Interviewer: The target is an RCK N-terminal domain-containing protein from Chloroflexota, possibly just one domain of it.

Target sequence: MNVLAIGSKITIKRICNEIIDKVETINLVDYTNNNFLNWDSLHSNKIQFYSGDIQKIETLIKSNLDNTDIVIVHARNDIESLFIAQKSKINTNMSVFVILEDLSVAEIFESIGFIILDSHNLKITKINNKLGN

Starting binder: MSKLEELVKELIEIAEDSKELRNLARKLLKVVDEAGKRGDTEIYKKAARILYEFAEILYENNPDDERARKLYDDSKEEVEEIEEQ

The two are predicted to dock like this:
């Protein structure tokens, strides 16, 4: 399985550390490569880093979105995360995970085909279930 | 008609090029209308913060659009006014 992780928050780093042995690739993208400077623990031939405007589909495509099975989003705020998640869902076989800071936001928007993760109680097992492990 | 409801309607009009943003904004409009009818000030305050986050995205994607800039400024003011309560 190929993973695209969008954002550079600690939650994304924790998820990548947990799943790296269970996936084929992890592509990481955020606004700037500077956001990944302290990610030395993720040095692997499975990992590639990208930068660009993550709100633009072109940036996500350059980060291998077309060949991605699982998308994980944690952006600056919950609305940006939901916005990016909607753009990322380019086919029905893709699983899209959205990390939210405020779960009442999910309630307001009635999550549309996304799997919600609580930033404050991160249940990575939901991702493991999609990996078939 | 509430100021917040007016601002969300402006968001929907300005976001003509983003189906994703319009979809989210329409859901927000429904929440604002319902919160206004119930007098639910906590939901109303949360919706104001959400509008400001939408306006930020719209302005960042359309930095030369005066309507987007105005909406961003107006939504910031609305959040500040509502959160003083």
């Amino acid at each position: 399985m190929n993973v695209l992780a969008i954002g550079s928050k600690i939650t994304i780093k924790r998820i990548c550390n947990e799943i790296i042995d269970k996936v084929e690739t992890i592509n990481l993208v955020d606004y700037t490569n500077n956001n990944f400077l302290n990610w030395d623990s993720l040095h692997s031939n499975k990992i590639q880093f990208y930068s660009g405007d993550i709100q633009k589909i072109e940036t996500l495509i350059k980060s291998n979105l077309d060949n991605t099975d699982i998308v994980i989003v944690h952006a600056r705020n919950d609305i940006e995360s939901l916005f990016i998640a909607q753009k990322s869902k380019i086919n029905t076989n893709m699983s899209v995970f959205v990390i939210l800071e405020d779960l009442s936001v999910a309630e307001i928007f009635e999550s549309i085909g996304f799997i919600i993760l609580d930033s404050h109680n991160l249940k990575i097992t939901k991702i493991n279930n999609k990996l078939g492990n | 008609m509430s100021k917040l409801e007016e601002l969300v309607k402006e968001l929907i009009e300005i976001a003509e090029d983003s189906k994703e943003l319009r979809n989210l904004a329409r859901k927000l409009l429904k929440v604002v209308d319902e919160a206004g009818k119930r007098g639910d000030t906590e939901i109303y305050k949360k919706a104001a913060r959400i509008l400001y986050e939408f306006a930020e995205i719209l302005y960042e994607n359309n930095p030369d659009d005066e309507r987007a800039r105005k909406l961003y400024d107006d939504s910031k003011e609305e959040v500040e006014e509502i959160e003083e309560q």

All structures and binding outcomes here are computed predictions rather than measurements.

What happens with the binder mutation L24E?

Designer: L24, on helix 2, rests against the target's L82, Q86 and F109. With glutamate there, the variant is predicted to bind far more weakly, and no reliable bound arrangement emerges. Burying a charge beside leucine and phenylalanine is probably costly. The starting design remains the baseline.

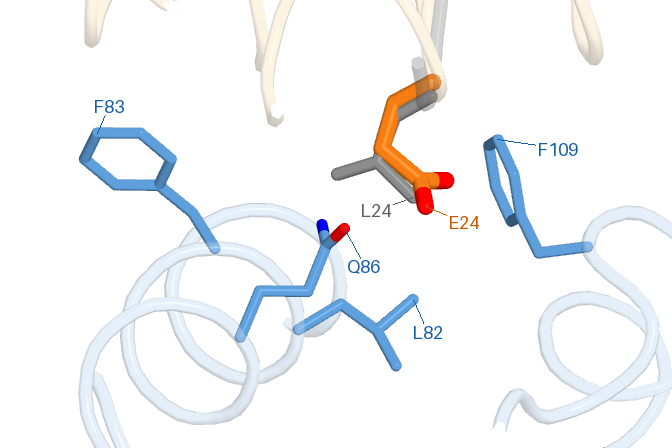
L24E laid onto the earlier pose, with the old side chain gray, the new one orange, and target L82, F83, Q86 and F109 blue. Here and below, any dashes link polar atoms that lie close in one sampled model; some don't hold up in repeat predictions, and the text doesn't count them.

Interviewer: What about L24M, with I82V and E84K?

Designer: The same leucine changes, along with two helix 4 residues that have no steady target contact. This variant outperforms the start in silico and becomes the baseline. M24 keeps leucine's partners and adds target I79, perhaps because methionine is greasy but longer and more flexible. Binder K27 gains a salt bridge to target E110, while E20 and K46 pack less against target K87 and S104, respectively. No mutation can be credited alone.

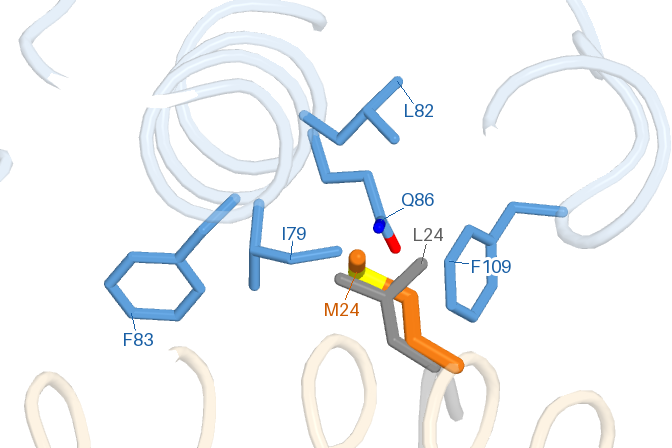
L24M among target I79, L82, F83, Q86 and F109.

Interviewer: And adding K3R, I14L and E53D?

Designer: K3 and I14, on helix 1, have no lasting contact with the target; E53, on helix 3, touches its N77 and I79. The modelled interaction gets stronger, so all three mutations are carried forward. The shorter D53 keeps the same charge and partners, leaving the gain unexplained by contacts.

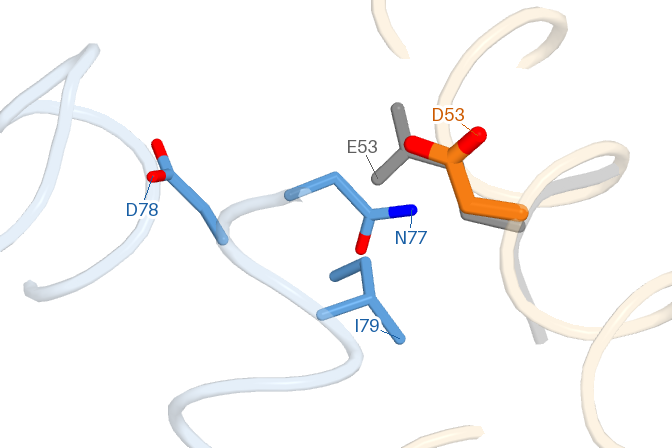
E53D beside target N77, D78 and I79.

Interviewer: How do V31L, K46E and I57V fare?

Designer: V31, on helix 2, touches target I108. On helix 3, K46 forms a salt bridge with target D102 and a hydrogen bond with S104, while I57 lies against target I79, E80 and F83. The variant is predicted to bind much worse and has no dependable placement. E46 may repel D102, though either hydrophobic swap could also disturb the fit.

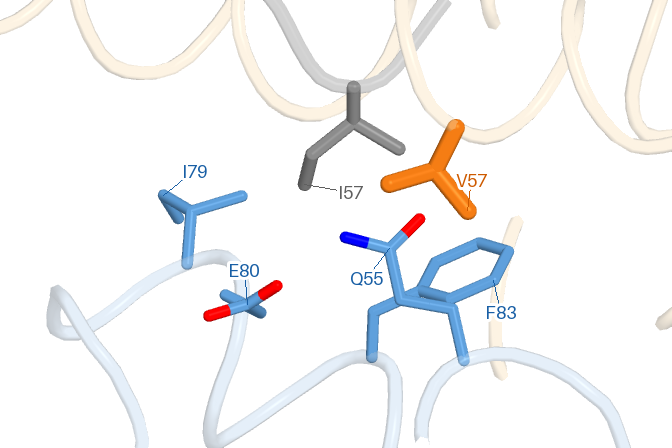
I57V with target Q55, I79, E80 and F83.

Interviewer: What do V31W, K46N and D53T do?

Designer: They alter the contacts with target I108, with D102 and S104, and with N77 and I79, respectively. The result is far inferior by the score, and its binding geometry is uncertain. Asparagine cannot make the salt bridge, and tryptophan may be too bulky, but these effects aren't separated.

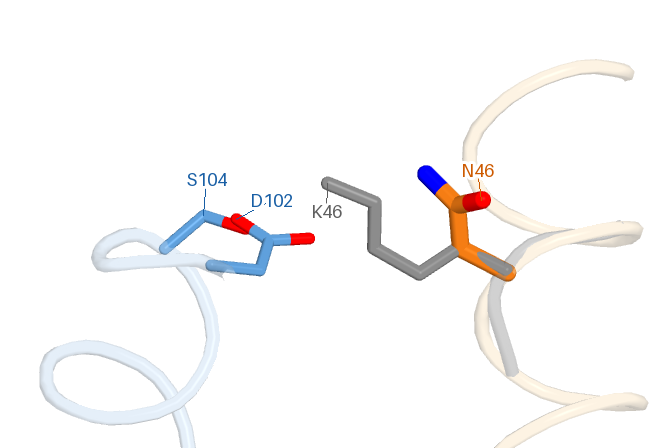
K46N laid onto the earlier pose, near target D102 and S104.

Interviewer: Suppose the mutations are E20D, L28F and I50F.

Designer: On helix 2, E20 meets target F83 and Q86, and L28 grazes F109. I50, on helix 3, sits against target I79 and F109. This variant underperforms heavily in silico. D20 trades Q86 for a salt bridge with target K87, F28 makes no steady contact, and F50 trades F109 for target V105. Binder M24 also loses I79, and E60 its hydrogen bond to target Q55, so the added rings may shift the helices.

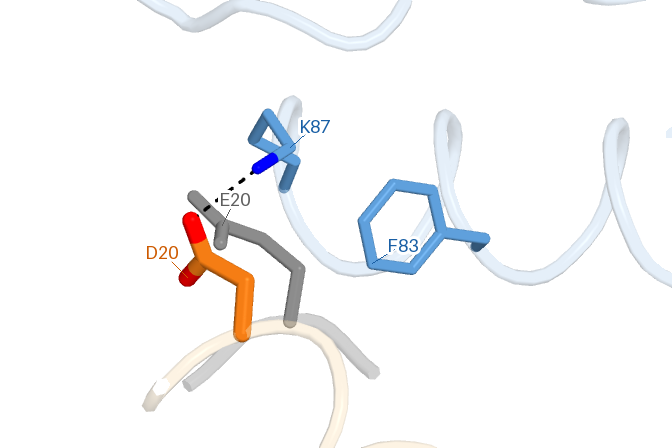
E20D near target F83 and K87, with the old binder laid onto the new pose.

Interviewer: What about K27D, I50L and D53S?

Designer: K27, on helix 2, lies along target F109 and pairs with E110. I50 and D53 share target I79, and also touch F109 and N77, respectively. Predicted binding is far weaker, with no trustworthy complex to inspect. Reversing the charge near E110 is a plausible cause, though the other mutations may loosen the fit around I79.

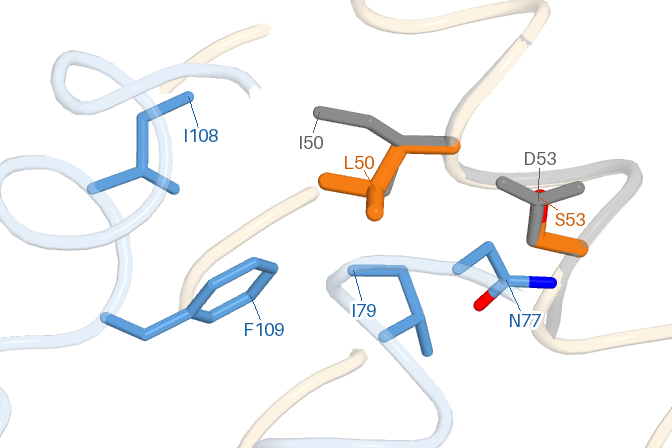
I50L and D53S laid onto the earlier pose, with target N77, I79, I108 and F109.

Interviewer: And E20Q alone?

Designer: In this baseline, E20 leans on target F83 and Q86. The variant is predicted to bind worse. Q20 keeps both neighbours, but binder M24 loses target I79. Since glutamine is similar in size but neutral, the negative charge probably helps, perhaps by attracting nearby target K87.

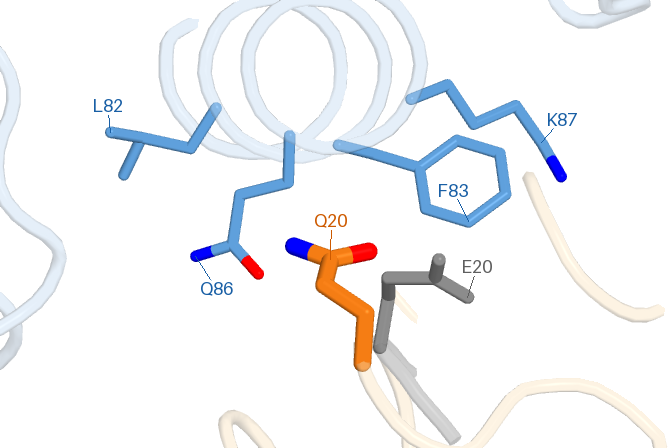
E20Q beside target L82, F83, Q86 and K87.

Interviewer: How does the variant with L21F, K46R and I50M compare?

Designer: L21, on helix 2, only brushes target F83; K46 bonds to target D102 and S104; I50 touches target I79 and F109. The modelled interaction gets weaker. F21 settles against F83 and M50 adds target V105 and I108, but R46 keeps only the S104 hydrogen bond. Binder E20 loses F83, and M24 loses I79. The added hydrophobic contact apparently doesn't repay those losses.

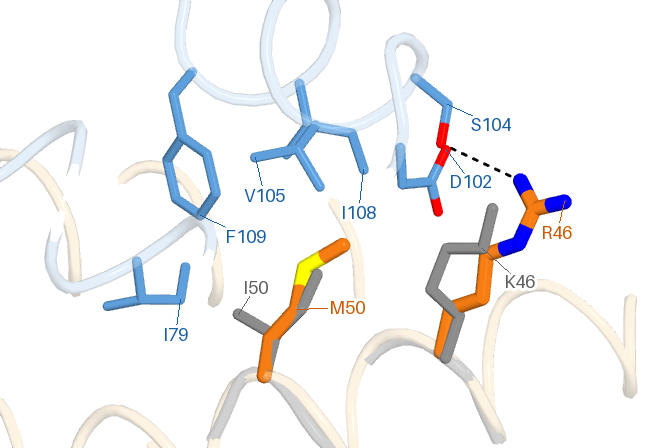
I50M and K46R with target I79, D102, S104, V105, I108 and F109.

Interviewer: What does K27A do by itself?

Designer: It removes the lysine that touches target F109 and pairs with E110. The variant is predicted to bind far more weakly. A27 still reaches F109, but the salt bridge is gone, suggesting that lysine's length and charged tip matter here.

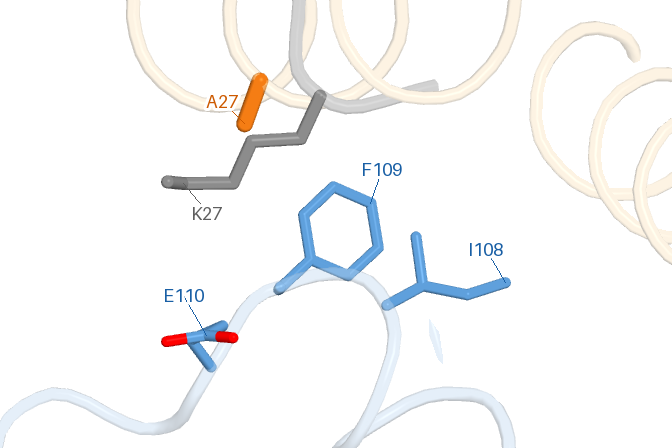
K27A near target I108, F109 and E110.

Interviewer: What about V31A, I50M and F54W?

Designer: V31 meets target I108, while I50 and its helix 3 neighbour F54 both press on target I79 and F109. This variant is far inferior by the score. A31 and W54 keep those partners, and M50 again adds V105 and I108. Yet binder E20 and M24 again lose target F83 and I79. Bulkier or longer residues on helix 3 may hold helix 2 away from the target.

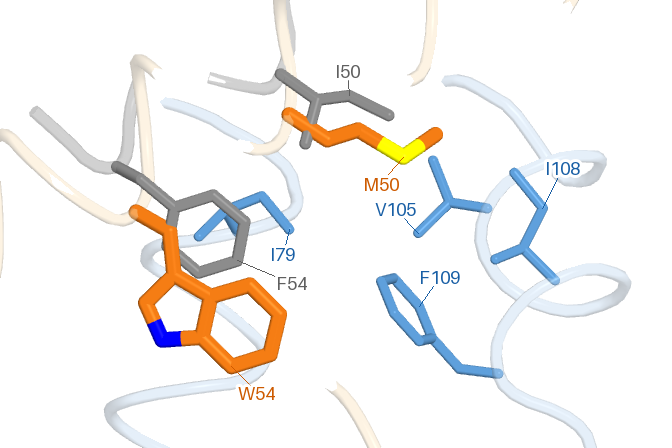
I50M and F54W with target I79, V105, I108 and F109.

Interviewer: And E20Y, D53T and I57V?

Designer: E20 touches target F83 and Q86, D53 touches N77 and I79, and I57 spans I79, E80 and F83. The variant underperforms greatly in silico, without a convincing docked structure. Removing two negative charges and trimming a hydrophobic side chain could each contribute.

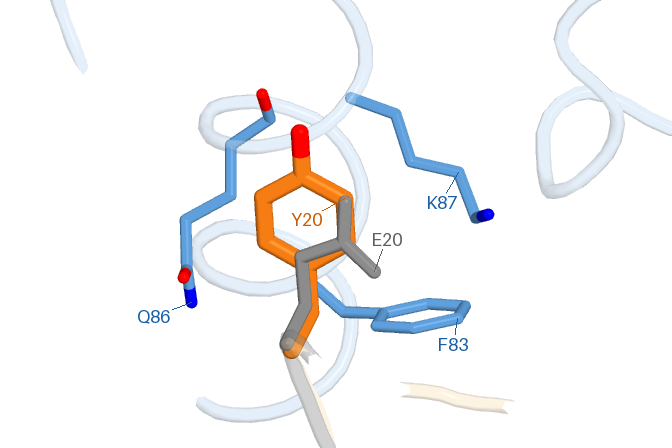
E20Y laid onto the earlier pose, beside target F83, Q86 and K87.

Interviewer: What happens with E20D, K46R and I57Q?

Designer: E20 and I57 both contact target F83, and K46 holds target D102 and S104. The modelled interaction gets much weaker, and the new contacts are too uncertain to read. Polar glutamine may suit the greasy I79 and F83 poorly, although E20D and K46R each appear in another losing variant.

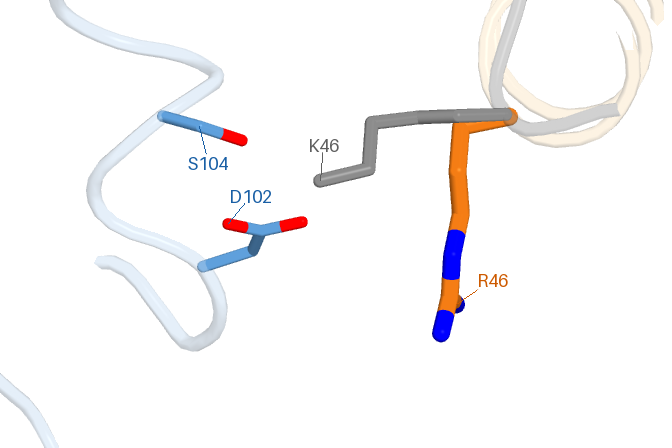
K46R laid onto the earlier pose, near target D102 and S104.

Interviewer: And F54A alone?

Designer: That removes the ring lying against target I79 and F109. The variant is predicted to bind far more tightly and becomes the baseline. A54 only skims I79, but binder M24 now reaches target F83, and K46 nestles against target S104. The ring probably crowds the interface, and removing it lets other residues settle. That also fits the poor showing of the variant containing the larger W54.

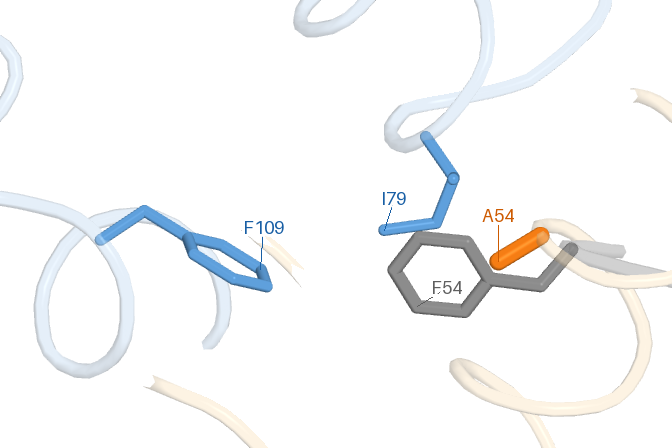
F54A beside target I79 and F109.

Interviewer: From there, what do M24E, K27H and V31Y do?

Designer: M24 now touches target I79, L82, F83 and F109. K27 lies along F109 and hydrogen-bonds to target S111, and V31 meets I108. The variant is predicted to bind much worse. E24 hydrogen-bonds to target Q86 but keeps only F109 of its hydrophobic partners. H27 touches I108 and F109 without the S111 bond, and Y31 stays on I108. Binder I50 loses F109, and K46 packs less against S104. As with L24E, charge in a greasy patch is a likely contributor.

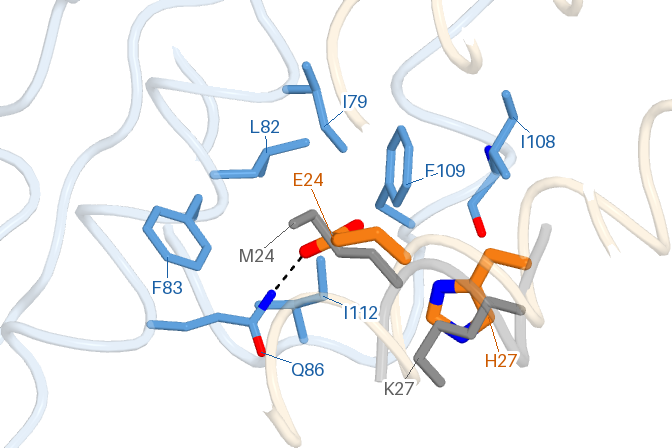
M24E and K27H with target I79, L82, F83, Q86, I108, F109 and I112.

Interviewer: How does E20Q fare on this baseline?

Designer: Here E20 touches target F83, Q86 and K87, with a backbone hydrogen bond to Q86 and a salt bridge to K87. The variant underperforms in silico. Q20 keeps those neighbours but loses both bonds, and binder K46 packs less against target S104. Again, the charge appears useful.

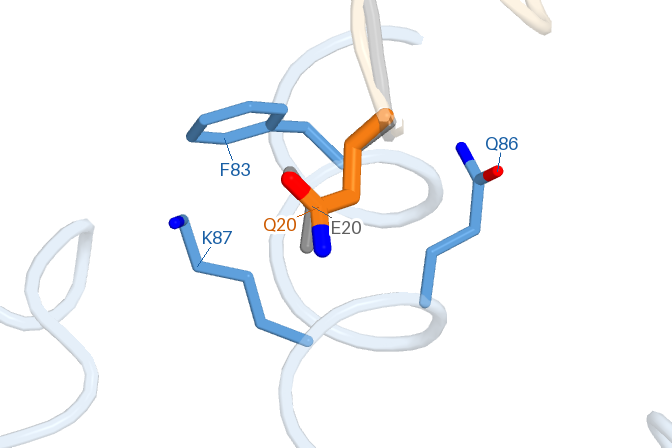
E20Q with target F83, Q86 and K87.

Interviewer: Which design comes out best overall?

Designer: The one carrying K3R, I14L, L24M, E53D, F54A, I82V and E84K. It is predicted to bind far better than the start, with a confidently modelled interface.

Final binder: MSRLEELVKELIELAEDSKELRNMARKLLKVVDEAGKRGDTEIYKKAARILYDAAEILYENNPDDERARKLYDDSKEEVEEVEKQ

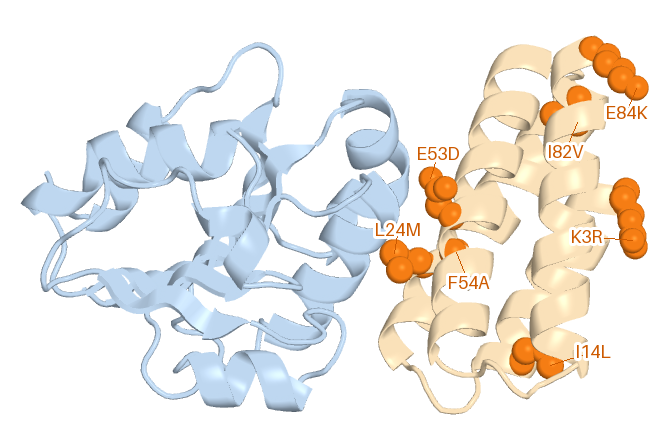
The final complex, with the target pale blue, the binder pale orange and side chains that differ from the start as orange spheres.

Interviewer: What does this target want from a binder?

Designer: The predictions favor hydrophobic side chains of moderate size over the target's I79, L82, F83, I108 and F109. Binder helices 2 and 3 supply L21, M24, V31, I50 and I57, with a small alanine at 54 apparently leaving room for them to fit.

Around that patch, they favor binder glutamate at 20 for target Q86 and K87, lysine at 27 near target E110 and S111, and lysine at 46 for target D102 and S104. Binder D53 sits by target N77. Binder N23, E60 and N61 add polar contacts, though no variant tests them.

The predictions argue against a negative charge at 24, a large ring at 54, neutralizing E20 or cutting K27 back to alanine. The preferences at 21, 31, 46, 50, 53 and 57 are less certain, because those positions change only alongside others.